# Design review: an antibody Fv against a Streptomyces helix-turn-helix protein

The starting design was an antibody Fv that sat with both variable domains against a helix-turn-helix domain-containing protein from Streptomyces. Nothing was assayed: all structures and effects on binding were computed.

Target sequence: MSREDENSENEERTVEQLIAEAEALRKRPSAPAEDLPTPEERKRVRKAYGLTQDGLAKLLKVHRITVSAWERGQYDPTGKSRDDYLVLFAHMKKEIGEEGAEA

Starting design: VH: QVQLVQSGAEVKKPGASVKVSCKVSGYPFNGLYIHWVRQAPGKGLEWMGGFLPVLGIRIYAQKFQGRVTMTEDTSTDTAYMELSSLRSEDTAVYYCATEPVYDTDDGRKDPWGRGTLVTVSS VL: QSALTQPPSASGSPGQSVTISCTGTSSDVEDYNYVSWYQQHPGKAPKLMIYEDSKRASGVPDRFSGSKSGNTASLTVSGLQAEDEADYYCSSTDENTDETVFGTGTKVTVL

Folding the sequences together gives this model.
Amino acid sequence: MSREDENSENEERTVEQLIAEAEALRKRPSAPAEDLPTPEERKRVRKAYGLTQDGLAKLLKVHRITVSAWERGQYDPTGKSRDDYLVLFAHMKKEIGEEGAEA
Amino acid sequence: QVQLVQSGAEVKKPGASVKVSCKVSGYPFNGLYIHWVRQAPGKGLEWMGGFLPVLGIRIYAQKFQGRVTMTEDTSTDTAYMELSSLRSEDTAVYYCATEPVYDTDDGRKDPWGRGTLVTVSS
Amino acid sequence: QSALTQPPSASGSPGQSVTISCTGTSSDVEDYNYVSWYQQHPGKAPKLMIYEDSKRASGVPDRFSGSKSGNTASLTVSGLQAEDEADYYCSSTDENTDETVFGTGTKVTVL
């Protein structure tokens, strides 16, 4: 059992492993806001569809104040809420006759 | 079960500030929206502001804008409301109250603290 | 700030029904946002009775019911009992300001 063999393995794994460890520690930002409608469009489409902020919040399992913050542009939906919101927004746009029309 | 324990009664002079605490237990602090509501003797309920810890969002009633500050200590799950430039008409019982961020069943209680009497007198 | 208007008082005999109205502008009730109802006995903190317009809070007897039509929400207390004598407040949120608004309050007396 030789220290040279351990050092050799450590050196090879060190380069590739350093890169892998950096990637594992790398924090990725949430998906960018480019796919989200503008805050003004968020409110306009919801109101045109006929859904209250309380109603939307209930569907998304967030507080009404969270929906209000999205519609004022204080915050964007993130993570699971973002994905569910985009599905609901596309549905609302379709139902008000704006399918494929984006802000 | 959510429990709310408020700080004790206070006597203040006009122009001073008061900071009322509301310790939350029995439920995740970030799972709540926290209200501050006051009631002057013989009067109705008056909303002062609300705090959504999960996003750090604070809403202040316009009447109190500039005089009220809501803060928190997440290490102790305690919410605070500070009211500055006190006047005699600020004499009231100050309540904290909670509601869940979202409701997943039919049962809600939305408990209130027992209230903190603040007396402002010269 | 928006206001929710309630009658200052209402009364009924034991076993009867009392209905309390809560009327606001279209930004408070009609267009909006759920209405809640609170009961407050003298010297006590308010207690949630009704949320989401018509859902009873945990432990609230089914003789308490809520409804909403147009810009008016209503709380009905049927089968009145002595312990129902209290102040009652409605509450909702102003979507434009995000402020919570309480109604002016109704004192219910059991005769």

Numbering runs sequentially along each chain, with no antibody scheme. Binder residues are marked VH or VL, and unmarked residues are the target's.

VH presented a largely hydrophobic face, with VH Y33, VH L52, VH L55 and VH I57 covering H63, I65, T66 and Y75, while CDR-H3 lay along K61 to H63. VL made more polar contacts: CDR-L1 rested on D54, and acidic residues in its other loops paired with R46, K58, R64 and R72. Each design was made from, and compared with, the best so far, called the reference.

## 1. VH I59→T

VH I59→T seemed to leave predicted affinity where it was. This CDR-H2 residue only grazed I65 as either isoleucine or threonine, so a smaller, polar side chain probably had little packing to forfeit. The starting design remained the reference.

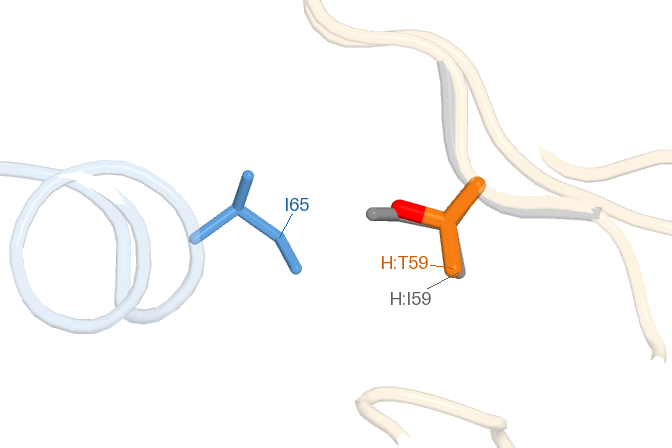
VH I59→T near target I65, with the old binder laid onto the new pose (old side chain gray, new one orange, target residues blue). Here and below, any dashes link polar atoms that lie close in one sampled model; some don't hold up in repeat predictions, and the text doesn't count them.

## 2. VL Y32→H

For modelled binding, VL Y32→H was inconsequential. The CDR-L1 tyrosine had no lasting contact with the target, and histidine merely brushed T52. The backbone hydrogen bond from VL Y34 to D54 disappeared without evident cost. The mutation was not kept.

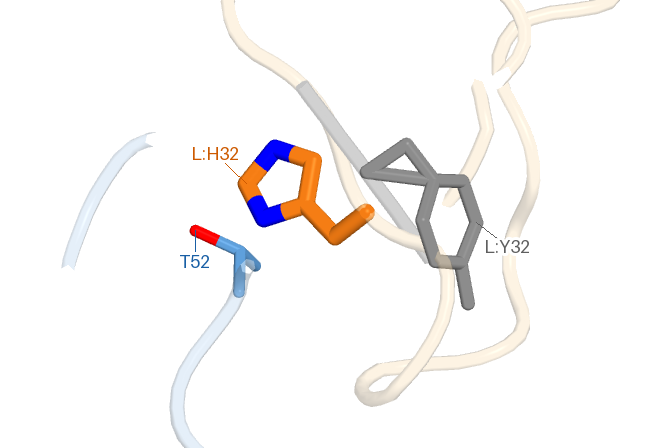
VL Y32→H beside target T52.

## 3. VL N33→F

The affinity predicted for VL N33→F roughly equalled that of the reference. Asparagine in CDR-L1 had rested against D54, whereas phenylalanine leaned on T52, and VL Y34 again lost its backbone hydrogen bond. The trade was apparently even, and asparagine stayed.

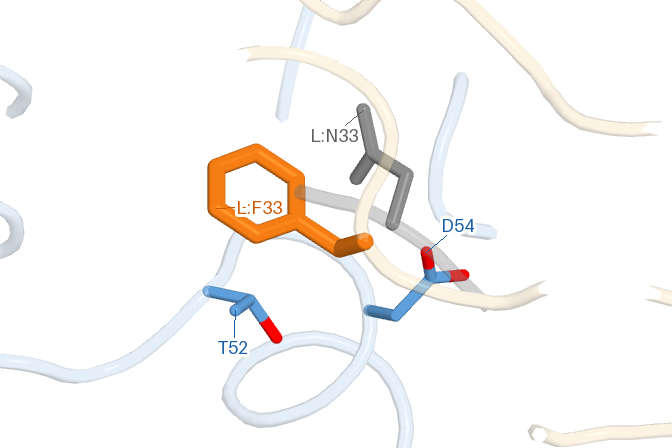
VL N33→F with target T52 and D54, the old binder overlaid on the new pose.

## 4. VH E99→T

When the binder took on VH E99→T, its predicted engagement with the target was impaired. The CDR-H3 glutamate had hydrogen-bonded to H63, which threonine scarcely reached. Threonine can form hydrogen bonds too, but was probably too short to make this one. Glutamate was retained.

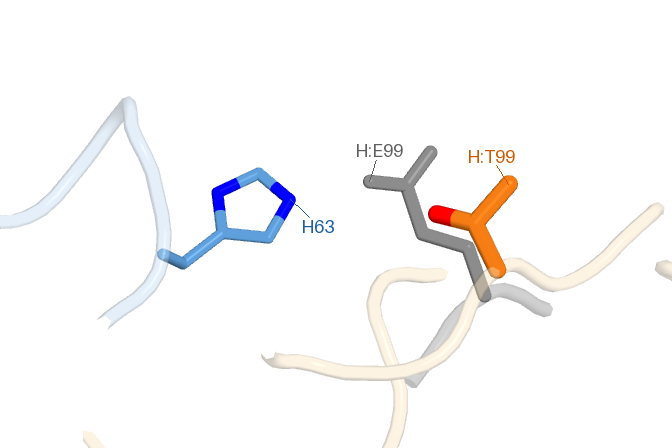
VH E99→T next to target H63.

## 5. VH V101→I

Against the reference, the computed binding outcome for VH V101→I was a wash. Valine in CDR-H3 had lain against V62 and H63; with isoleucine, the contact was instead a hydrogen bond between its backbone and that of H63. The loop seemed to accommodate an extra carbon on a similarly branched side chain. The reference did not change.

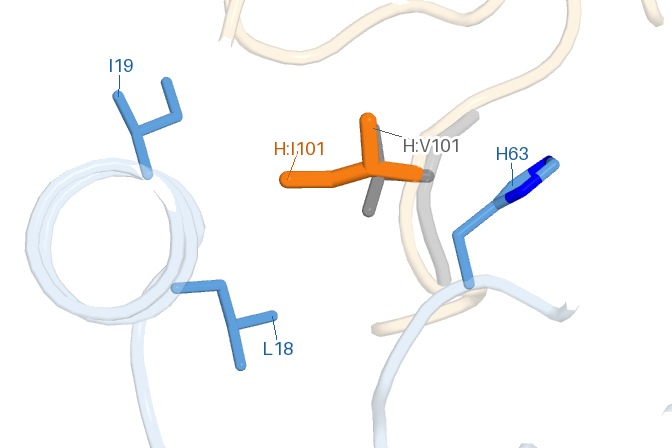
VH V101→I with target L18, I19 and H63, the old binder overlaid on the new pose.

## 6. VH V101→L

VH V101→L appeared to lower predicted affinity. Leucine kept valine's contact with H63 but not with V62, while VH L55 gained packing against Y75. Isoleucine had also given up V62 without penalty, so that loss was a poor explanation. Valine and isoleucine both branch at the β-carbon, which may have shaped the loop in a way leucine could not. Valine stayed.

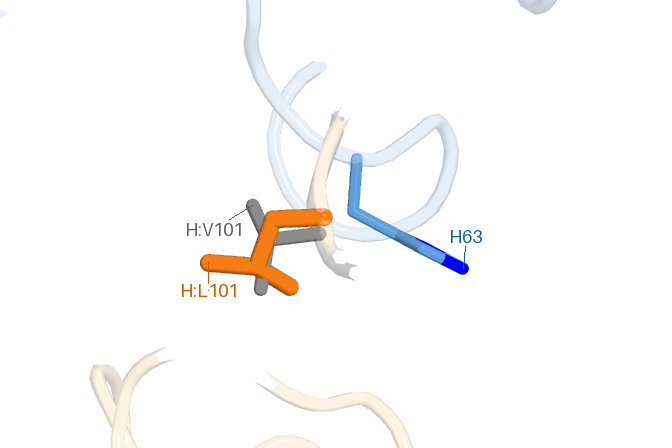
VH V101→L beside target H63, the old binder overlaid on the new pose.

## 7. VH L52→F

For predicted binding, VH L52→F was beneficial. Both side chains sat against H63 and I65 from CDR-H2, but a flat aromatic ring may have fitted that surface more closely.

Contacts also shifted elsewhere. VH P28 met I19, VH N30 hydrogen-bonded to E23, and the VH P53 backbone bonded to R26. Meanwhile VH V101 eased away from V62 and H63, and VH Y102 left K61. The gain may thus have come partly from engaging the target's N-terminal helix. This design became the reference.

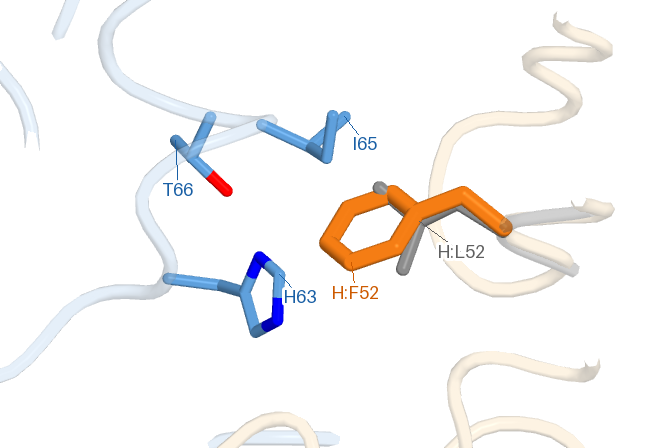
VH L52→F with target H63, I65 and T66, the old binder overlaid on the new pose.

## 8. VH Y102→A

The computed affinity with VH Y102→A about matched that of the reference. By now the CDR-H3 tyrosine lay against L18 and I19 and hydrogen-bonded to the L18 backbone. Alanine touched V15 and L18 instead, suggesting that a small nonpolar contact sufficed here. The mutation was not carried forward.

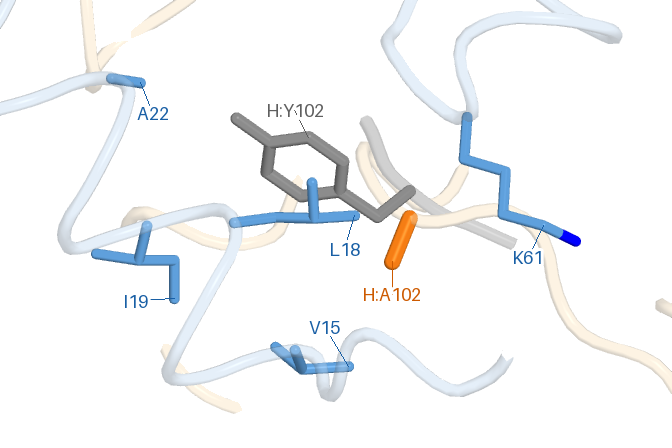
VH Y102→A among target V15, L18, I19, A22 and K61.

## 9. VH K109→E and VL Y32→L

With VH K109→E and VL Y32→L together, predicted engagement was enhanced. Neither lysine nor glutamate at the CDR-H3 position held a contact with the target, and the CDR-L1 residue only skimmed T52 before and after. Elsewhere, VL N33 gained a hydrogen bond to the Q53 backbone, and the VL E95 backbone bonded to R72. The benefit was probably indirect and could not be assigned to either mutation. Both entered the reference.

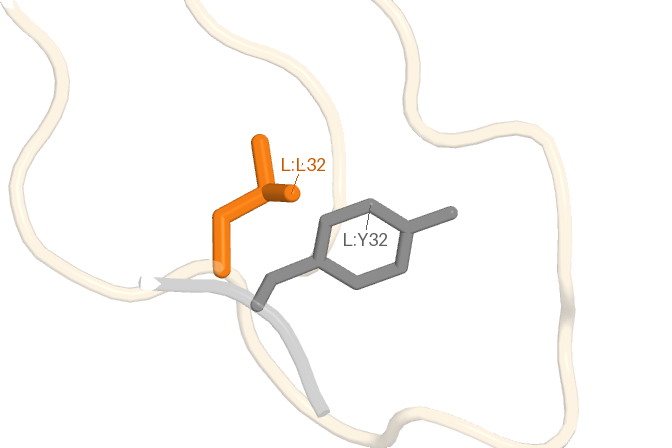
VL Y32→L, with no target residue near enough to be drawn.

## 10. VL E95→T

Relative to the reference, the predicted binding outcome for VL E95→T was a large loss. The CDR-L3 glutamate had formed a salt bridge with R46, a hydrogen bond to the Q53 backbone and, through its own backbone, a bond to R72. Threonine kept only the packing against Q53. VL N33 also lost its hydrogen bonds to Q53 and D54, and VL T93 its packing on R64. The long acidic side chain seemed to anchor a wider network, and it was retained.

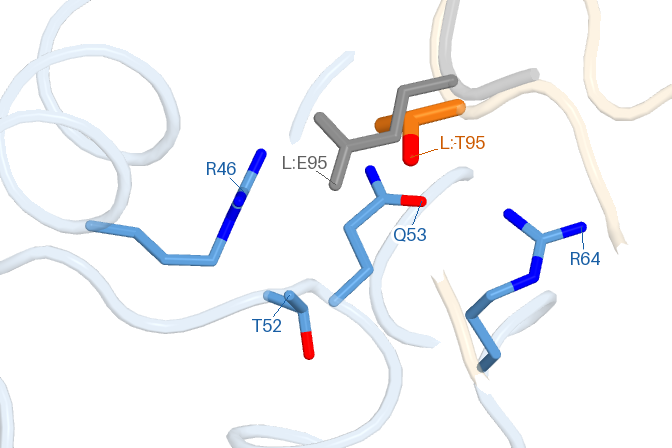
VL E95→T with target R46, T52, Q53 and R64.

## 11. VL N33→E

VL N33→E appeared to raise predicted affinity. Glutamate preserved asparagine's hydrogen bonds to the Q53 and D54 backbone and extended its packing from D54 to T52, Q53 and R64. VL E95 lost its hydrogen bond to Q53 and came near the like-charged E71, but gained salt bridges with K43 and K47.

A carboxylate suits the exposed backbone amides at the start of a helix, which may have outweighed repulsion from nearby D54. Phenylalanine, tried earlier, could offer no such bonds. This design became the reference.

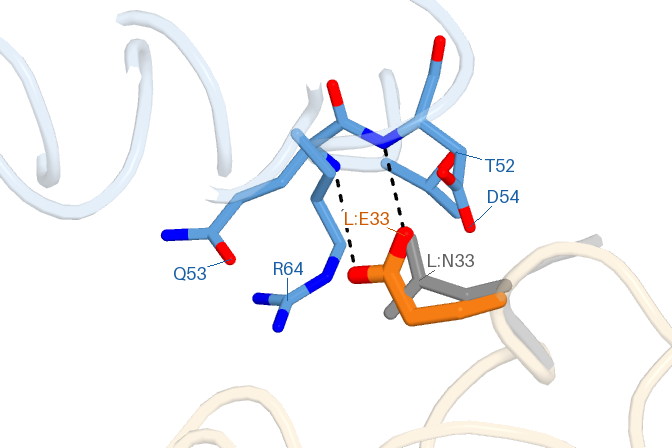
VL N33→E with target T52, Q53, D54 and R64.

## 12. VH P28→D and VL Y34→R

For modelled binding, combining VH P28→D with VL Y34→R was very harmful. In CDR-H1, aspartate gave up proline's nonpolar contact with I19. In CDR-L1, arginine formed a salt bridge with D54, but lost the backbone hydrogen bond to it and brought positive charge against R64. The contacts of VH N30 with E23 and VH Y102 with L18 also went, as did the hydrogen bond from VL E33 to Q53. Either mutation could have been responsible, and neither was kept.

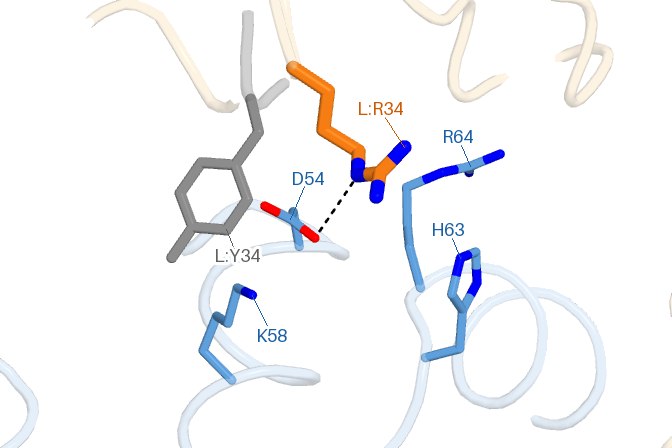
VL Y34→R with target D54, K58, H63 and R64.

## 13. VH P53→W and VL D98→L

The affinity predicted for VH P53→W with VL D98→L trailed far behind that of the reference. Tryptophan in CDR-H2 lay against E23, and the backbone hydrogen bond to R26 was gone. In CDR-L3, aspartate had paired with R64 and R72, touched I65 and hydrogen-bonded to S68; leucine merely rested on S68. VL E33 slipped off R64, and VL E95 and VL N96 lost backbone bonds to R72. Removing the charge between the arginines was a plausible cause, though the bulky tryptophan may have contributed. Both were dropped.

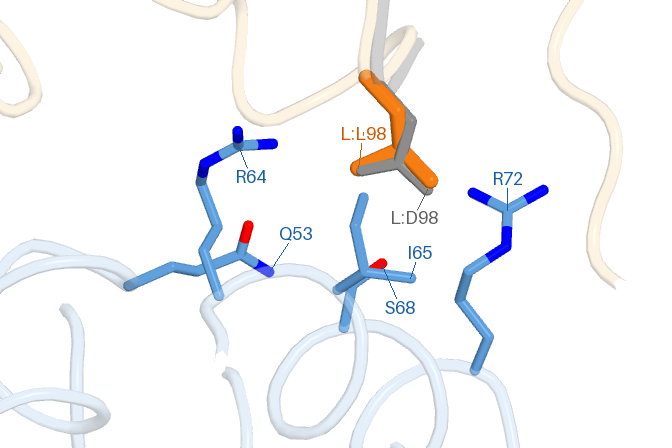
VL D98→L with target Q53, R64, I65, S68 and R72.

## 14. VH V101→L

When the updated binder took on VH V101→L, its predicted engagement was again impaired. Leucine pressed against H63, which valine now only grazed, and VH L55 picked up A22 and L25. However, VH Y33 left I65, and the hydrogen bonds from VL T93 to R64 and VL E95 to R72 broke. The result fitted the inferred preference for β-branching, and valine stayed.

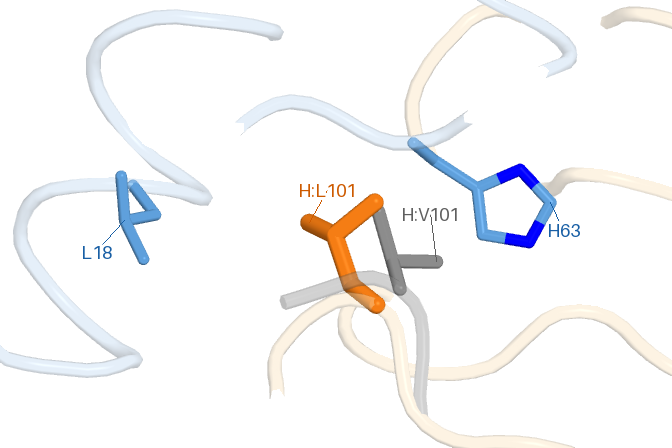
VH V101→L with target L18 and H63.

## 15. VH I57→Y

Compared with the reference, the computed binding outcome for VH I57→Y was a loss. Tyrosine kept this CDR-H2 position's contacts with I65, Q74 and Y75 and added A69, but VH Y33 came away from I65 and VH L55 from T66. The larger ring may have displaced its neighbours, and the mutation was not kept.

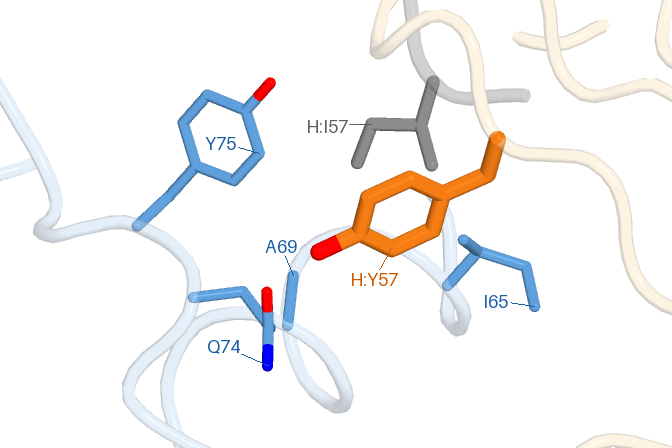
VH I57→Y with target I65, A69, Q74 and Y75.

## The final design and what the target wants

Design 11 was the best overall, carrying VH L52→F, VH K109→E, VL Y32→L and VL N33→E. Its predicted binding was far better than that of the starting design, and its interface was modelled with confidence.

Final design: VH: QVQLVQSGAEVKKPGASVKVSCKVSGYPFNGLYIHWVRQAPGKGLEWMGGFFPVLGIRIYAQKFQGRVTMTEDTSTDTAYMELSSLRSEDTAVYYCATEPVYDTDDGREDPWGRGTLVTVSS VL: QSALTQPPSASGSPGQSVTISCTGTSSDVEDLEYVSWYQQHPGKAPKLMIYEDSKRASGVPDRFSGSKSGNTASLTVSGLQAEDEADYYCSSTDENTDETVFGTGTKVTVL

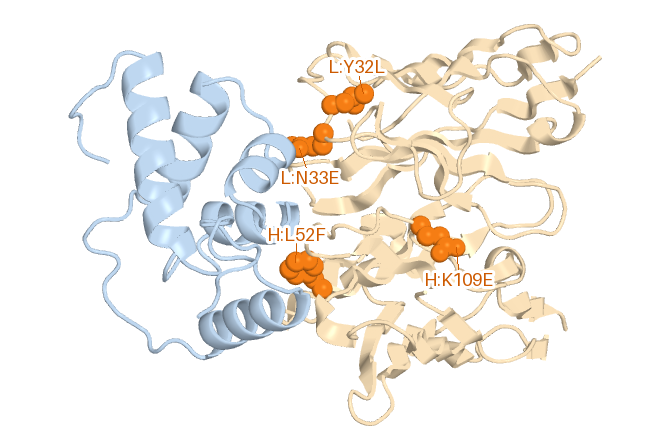
The final complex, with the target pale blue, the binder pale orange and side chains that differ from the start as orange spheres.

On VL, the predictions favored acidic side chains: VL E95 facing K43, R46 and K47, and VL E33 against the backbone of Q53 and D54. VL D98, between R64 and R72, also looked worth preserving, although it was only replaced alongside another mutation.

On VH, they favored a fitted hydrophobic surface over H63 and I65, with an aromatic ring at VH F52 and a compact aliphatic side chain at VH I57, plus the reach of VH E99 to hydrogen-bond with H63. Contact with the target's N-terminal helix accompanied improvement, while VH I59 and VH Y102 tolerated smaller replacements.

The predictions argued against shortening VH E99 or VL E95 to threonine, against leucine in place of VH V101 and against tyrosine in place of VH I57. On paired evidence only, they also disfavored replacing VH P28 or VH P53 and placing positive charge beside R64. Added local contact tended not to help when neighbouring residues lost their hold.